# Side-chain edits to a minibinder against a Palleronia Lrp/AsnC regulator

An exposed β-strand offers a partner backbone hydrogen bonds, but these say little about which side chains should surround them. This site, on an Lrp/AsnC family transcriptional regulator from Palleronia, combined such a strand with a helix bearing aromatic and charged groups, so a binder had to accommodate both greasy and polar surfaces.

Target sequence: MLDDTDRRLLRQLQNDPTASTAALAARSGVSAQLATRRLDRLRRDGVLRGQRARIDWRALGYSVEVSLRFTLDKAAPRAFDEFIAAAREVPEVIEIQTFLGRVDVRLSVIARDLEHYHRLYRQRIVTLPHISDVEALMQIATLKTDERLPL

Starting 64-residue binder: GSVRYYIHAPDDSALARAFAQRLRDLFQEFYYPDGDEELDGEVEQDPDNPNTWTVDIPERPEDQ

Structure prediction before any mutation:
């Protein structure tokens, strides 16, 4: 079904979703024509469903990033599955990591400002299932007004 | 329980303190809008990182 060329192209695309077809081809050791044909086939066959643009959320006016570190109540047999499923429904959660240790799950949460974070917390975060303990690292991002111009 | 917030601002300790205080004020107003109780947690400087300030905020008002 998938051959080595297909797998190499998909691996490169996962590593850099914004790469041009020419860049994917070069990194995969094939011609741009072959890469285009294979990627088109993978799209037609439903194997490759799309690409997502990476957007710097700070440029969209988000100035607060919070790393929320959860310990879950694991007496519930589906605690991880249920917590993660609920967290995925929160648009402001931009990353979910799981661990084997004292911290079970870490969420990266973005907000426009502290008022937005507070609203997000009371509406979406505190209601996540199976929370036993939470620790938060809040990094304050200052929007630069003196960005270097490419001159 | 309570959530411990570590609030960090690179090279700007006063900003980190101000944000920690603002965060506490937001939760104070939300949990106790009548002012009949005050959050136990105070804004404190992290002894190991002068640009980090901490505050403990109950997950819910009944957790205090």
């Amino acid at each position: 079904m998938l051959d080595d060329t297909d797998r190499r192209l998909l691996r490169q695309l996962q590593n850099d979703p914004t790469a041009s077809t020419a860049a994917l081809a070069a990194r995969s050791g094939v011609s741009a024509q072959l890469a285009t044909r294979r990627l088109d086939r993978l799209r037609r066959d439903g194997v490759l469903r799309g690409q997502r643009a990476r957007i710097d959320w700070r440029a969209l006016g988000y100035s607060v990033e919070v790393s929320l570190r959860f310990t879950l109540d694991k007496a519930a047999p589906r605690a991880f599955d249920e917590f993660i499923a609920a967290a995925r429904e929160v648009p402001e959660v931009i990353e979910i990591q799981t661990f084997l240790g004292r911290v079970d799950v870490r969420l990266s949460v973005i907000a426009r400002d502290l008022e937005h974070y507070h609203r997000l917390y009371r509406q979406r975060i505190v209601t996540l299932p199976h929370i036993s303990d939470v620790e938060a690292l809040m990094q304050i991002a200052t929007l630069k007004t003196d960005e270097r111009l490419p001159l | 329980g309570s959530v411990r917030y570590y609030i960090h601002a690179p090279d700007d300790s006063a900003l980190a303190r101000a944000f920690a205080q603002r965060l506490r004020d937001l939760f104070q107003e939300f949990y106790y809008p009548d002012g009949d109780e005050e959050l136990d947690g105070e804004v404190e400087q992290d002894p190991d990182n002068p640009n980090t300030w901490t505050v403990d905020i109950p997950e819910r008002p009944e957790d205090q």

The binder's first strand paired with target Ala136, Met138 and Ile140, its helix lay along target Leu114 to Arg122, and a loop near its C terminus reached target Tyr121 and Val126. Each mutant was made from, and compared with, the best design so far, called the working design. All structures and binding effects here were computed, and none is an experimental finding.

## The helix face and C-terminal loop

Grafting F27K onto the starting design loosened its predicted grip. Phe27, in the binder's helix, had rested against target His118 and Tyr121, whereas lysine reached only His118. Binder Leu23 also left target Tyr117, and binder Glu59 lost its backbone hydrogen bond to Tyr121. A flexible, charged chain was probably a poor substitute for a ring between these aromatic residues.

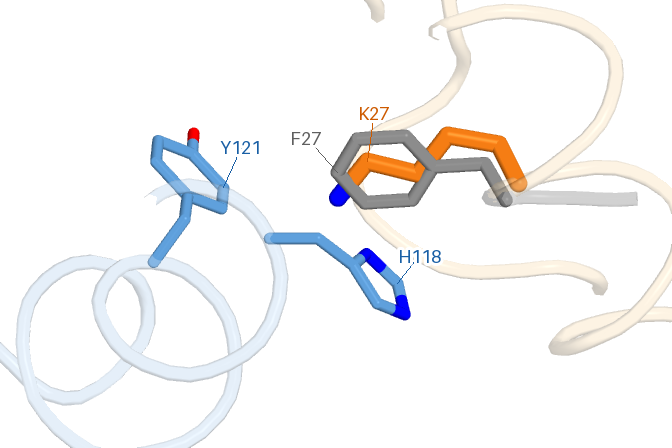
F27K beside target His118 and Tyr121, with the old side chain gray, the new one orange and target residues blue. Only one of the repeated predictions is pictured each time, with dashes for its possible hydrogen bonds; the discussion ignores those that don't recur across predictions.

The E59P mutant was flagged as probably looser than the working design. Proline kept no steady target contact, giving up the loop's backbone hydrogen bond to target Tyr121, while binder Leu23 shifted from target Tyr117 to Leu114. Proline restricts the backbone and lacks an amide hydrogen, either of which could explain the missing bond.

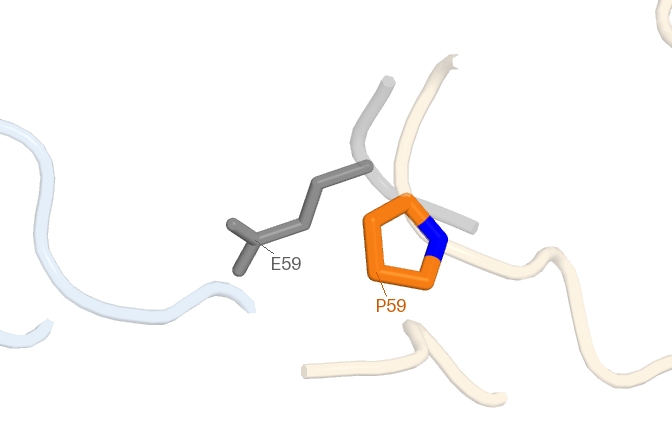
E59P, with the old binder laid onto the new pose and no target residue near enough to draw.

## The paired strand and its surroundings

Together, Y5T, F19Y and Y31W likely made a looser binder. Binder Tyr5 had hydrogen-bonded to target Tyr117 and touched Tyr117, Ala136 and Met138; threonine retained only Ala136. In the helix, Tyr19 preserved the contacts with target Leu114 and Ile140, while Trp31 lost a marginal one with Tyr121. Binder Glu59's hydrogen bond also disappeared. Shortening residue 5 was a plausible cause, but was not isolated.

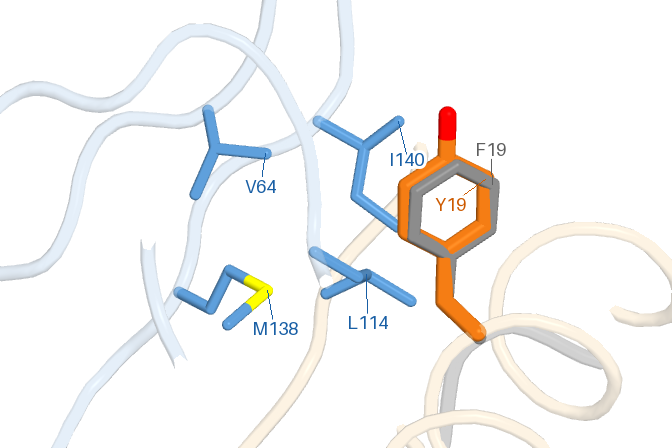
F19Y with target Val64, Leu114, Met138 and Ile140.

Introducing H8R improved the modelled grip. This binder strand position kept its backbone hydrogen bonds to target Met138 and Ile140, and arginine added contact with Gln139. The longer side chain apparently covered more target surface without disturbing the pairing. H8R was carried forward.

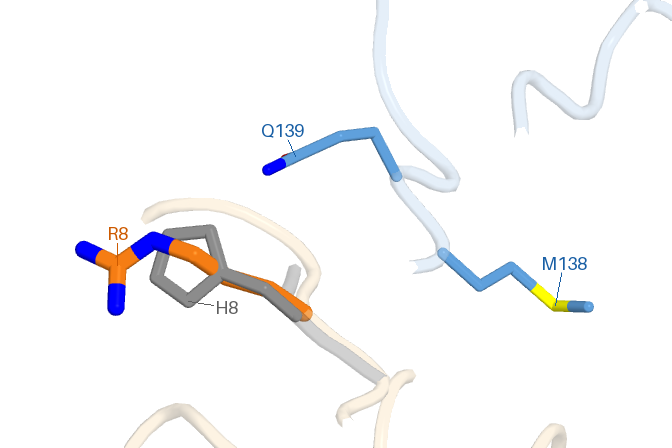
H8R with target Met138 and Gln139.

R60Y registered as probably far looser than the new working design. Binder Arg60 had both touched target Val126 and hydrogen-bonded to its backbone; tyrosine only touched it. New contacts from binder Tyr6 to target Glu135 and binder Leu15 to target Ile140 did not compensate, suggesting that arginine's polar tip mattered in this loop.

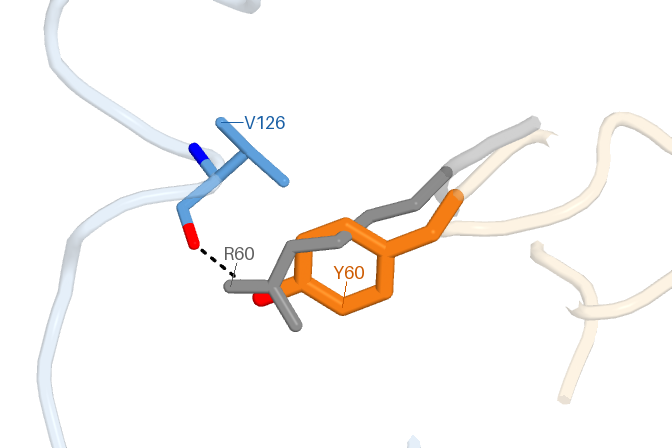
R60Y with target Val126.

Combining R8Y, F19L and P58I likely made the binder much looser. Beforehand, binder Arg8 had paired with the target strand, Phe19 had met target Leu114 and Ile140, and Pro58 had grazed target Tyr121. The mutant could not be placed reliably on the target, so neither contacts nor any single edit could account for the result.

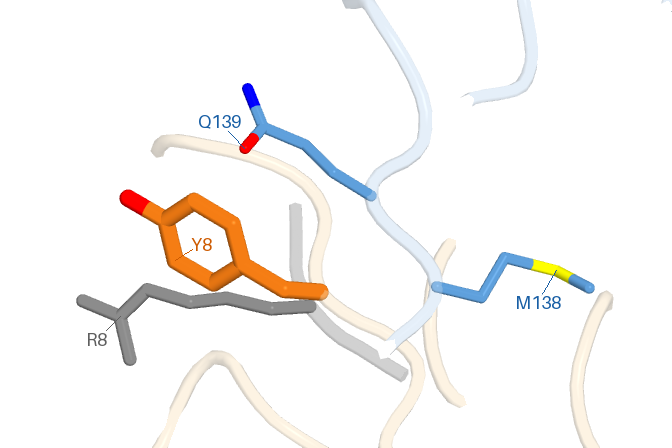
R8Y with target Met138 and Gln139.

Placing F19A in the working design greatly improved its predicted grip. Alanine gave up this helix position's contact with target Leu114 but kept Ile140, which binder Leu15 now touched as well. The phenyl ring may have crowded the junction between helix and target strand, so that removing it allowed a better fit. The earlier tyrosine and leucine variants were compatible with that reading, although both came with other edits. F19A was retained.

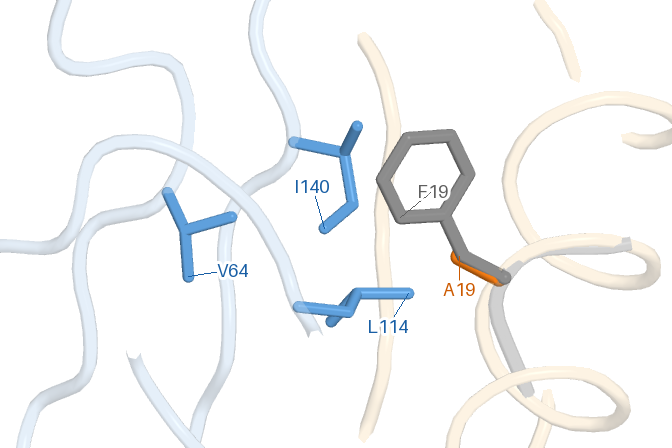
F19A with target Val64, Leu114 and Ile140.

The Y6L mutant emerged as probably looser than the working design. Leucine maintained the binder strand's backbone bonds to target Ala136 and Met138 but lost tyrosine's contacts with Glu135 and Leu137. A broad ring seemed better able to span those two side chains, which project from the same face of the target strand.

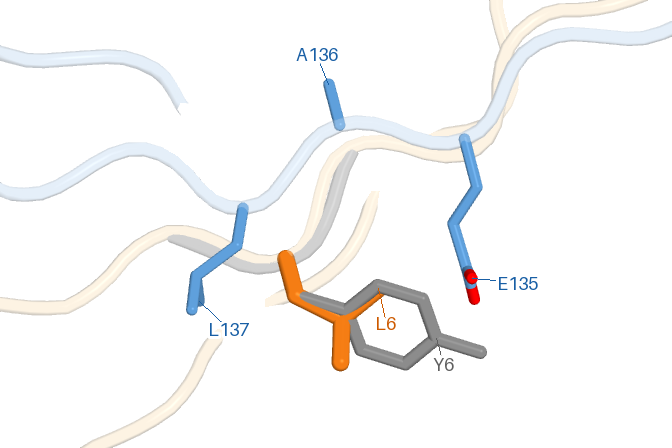
Y6L with target Glu135, Ala136 and Leu137.

V3I, L15A and L26F together likely weakened binding greatly. In the binder strand, Ile3 added target Tyr121 to its contacts with Val134 and Glu135. In the helix, Ala15 lost target Ile140, and Phe26 kept Leu114 and Glu115 but lost His118. Binder Arg22 forfeited its salt bridge to Glu115 and its contact with Leu114, and binder Ile7 left Met138. New contacts from binder Leu23, Phe30 and Tyr31 suggested that the helix had shifted, though no one edit could be blamed.

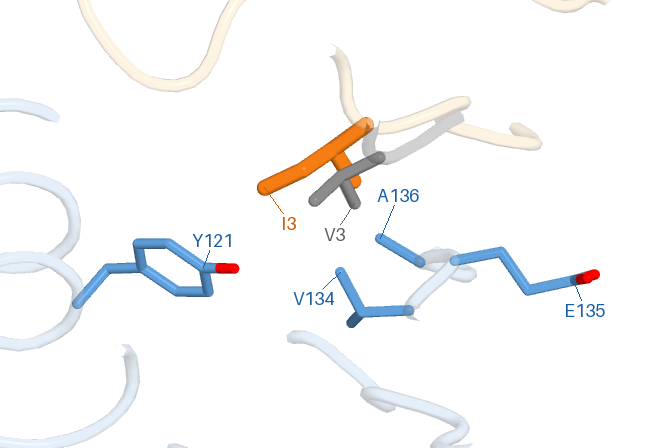
V3I with target Tyr121, Val134, Glu135 and Ala136.

## Contacts around target Tyr117, Tyr121 and Val126

Grafting Y5I onto the working design sharply loosened its computed grip, and no dependable binding geometry remained. Isoleucine has neither a ring nor a hydroxyl, so it presumably could not replace binder Tyr5, which had linked target Tyr117 in the helix with Ala136 and Met138 in the strand.

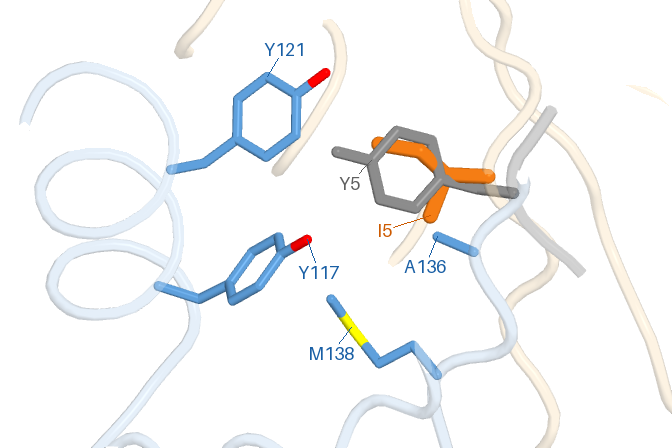
Y5I with target Tyr117, Tyr121, Ala136 and Met138.

R60M was flagged as probably much looser. Like tyrosine before it, methionine touched target Val126 without hydrogen-bonding to its backbone. Binder Glu59 also came near target Asp133, bringing two negative charges together. Both replacements implied that nonpolar contact alone could not reproduce arginine's contribution.

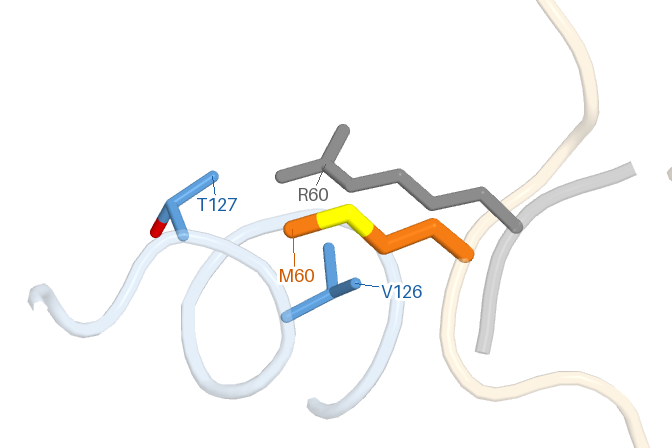
R60M with target Val126 and Thr127.

The combination of A9M, P10V and F30M likely made a far looser binder. Binder loop residues Ala9 and Pro10 had only brushed the target near Ile140, whereas Phe30 in the helix had lain against target His118 and Arg122. With no trustworthy model of the mutant complex, effects on the loop could not be separated from loss of the ring.

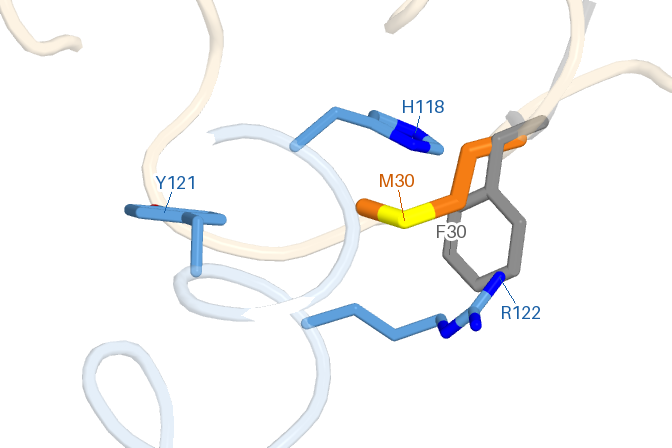
F30M with target His118, Tyr121 and Arg122.

Adding Y5H greatly weakened the predicted grip. Histidine still hydrogen-bonded to target Tyr117 and touched Ala136, but exchanged Met138 for Tyr121. Binder Val3 and Ile57 also engaged Tyr121, while binder Glu59 and Arg60 lost their hold on the target. Taken with threonine and isoleucine, this suggested that position 5 needed tyrosine's size and shape, and that a hydrogen bond was not enough.

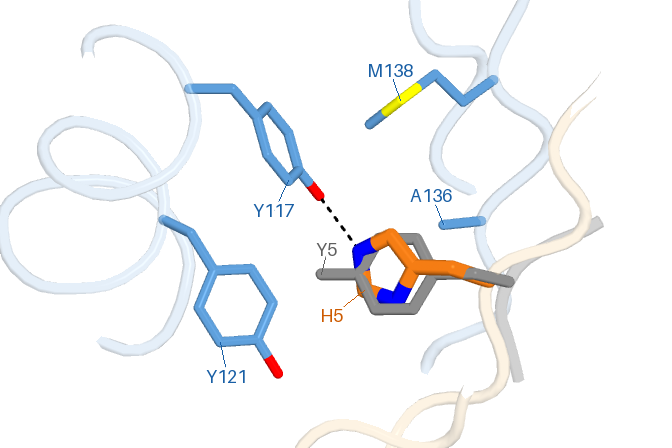
Y5H with target Tyr117, Tyr121, Ala136 and Met138.

P58L came out as probably far looser than the working design. Pro58, in the binder's second strand, had scarcely contacted target Tyr121, and leucine made no steady contact. However, binder Glu59 lost its bond to Tyr121, and Arg60 came away from target Val126. Proline's rigidity may have positioned the adjoining loop.

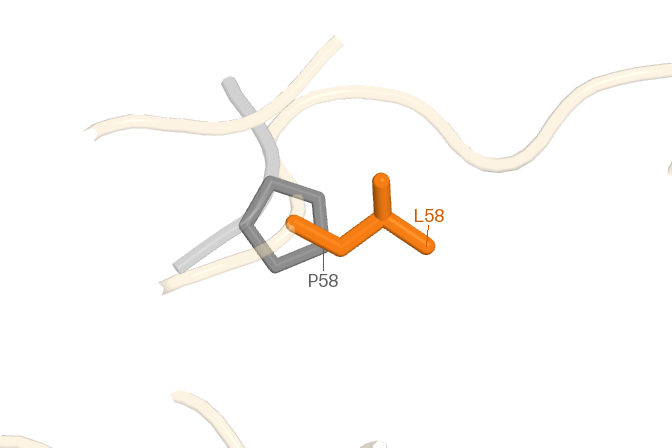
P58L, with no target residue near enough to draw.

## The strand and its nonpolar flanks

Y6W, I7V and E59M together likely made a tighter binder. On the binder strand, Trp6 preserved the backbone pairing and the contacts with target Glu135 and Leu137, while Val7 still met Met138 and Ile140. Met59 kept the backbone bond to target Tyr121 and newly reached Val126, Ile131 and Val134. Methionine plausibly suited that hydrophobic patch better than glutamate, but its contribution was not isolated. All three edits were carried forward.

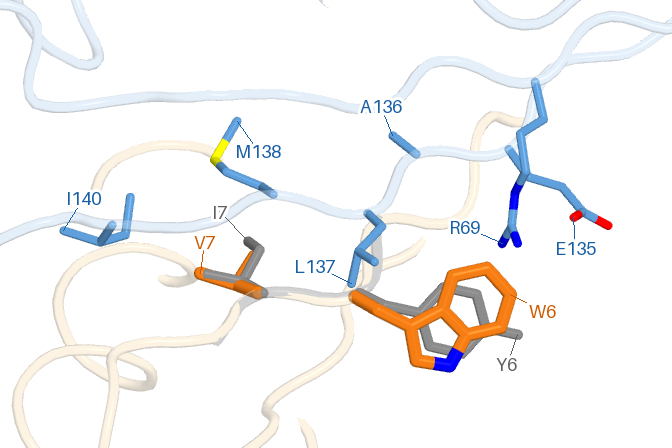
Y6W and I7V with target Arg69, Glu135, Ala136, Leu137, Met138 and Ile140.

Grafting L15E onto this working design left its predicted grip about the same. Leu15, in the binder's helix, had touched target Ile140 and Thr142; glutamate kept only Ile140. Its methylene groups may have supplied enough contact while the charge faced solvent. The edit was not adopted.

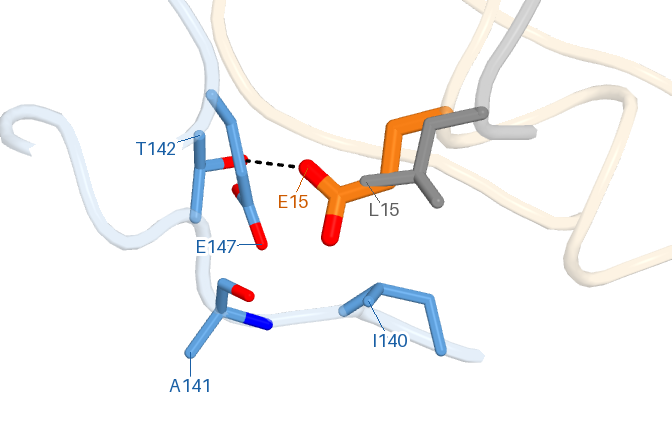
L15E with target Ile140, Ala141, Thr142 and Glu147.

## The interface as a whole

The best design carried Y6W, I7V, H8R, F19A and E59M. Its interface was modelled with confidence, and it was predicted to bind far better than the starting design.

Best design: GSVRYWVRAPDDSALARAAAQRLRDLFQEFYYPDGDEELDGEVEQDPDNPNTWTVDIPMRPEDQ

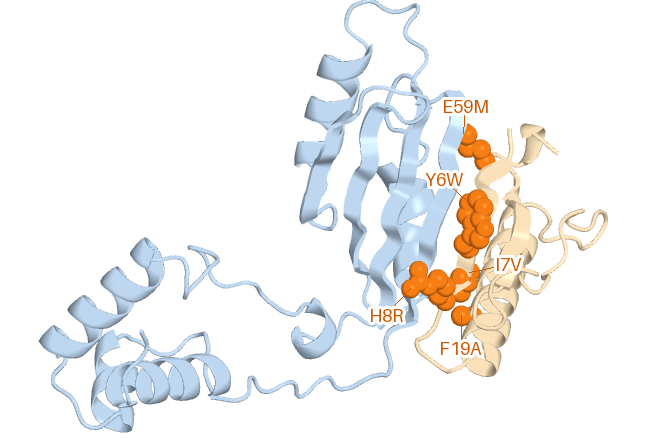
The final complex, with the target pale blue, the binder pale orange and side chains that differ from the start as orange spheres.

The predictions favored a binder strand paired through residues 4, 6 and 8 with target Ala136, Met138 and Ile140. They favored tyrosine at binder position 5, bridging target Tyr117 and Met138, and a broad aromatic at 6, over Glu135 and Leu137. Valine was accommodated at 7. Arginine was preferred to histidine at 8, although its side-chain partner changed from target Gln139 to Leu137 along the way.

In the binder helix, the models favored a small residue at 19 and phenylalanine at 27, while 15 tolerated leucine or glutamate. Arg22, Leu23, Leu26 and Phe30 completed the contact with the target helix, but were never changed alone. Near the binder's C terminus, the favored combination was Pro58, a flexible nonpolar residue at 59 and Arg60, though the last model showed Arg60 touching target Val126 without its earlier hydrogen bond. The predictions argued against smaller side chains at 5 or 6, bulk at 19, lysine at 27, proline at 59, and edits that pulled this loop away from target Tyr121 and Val126.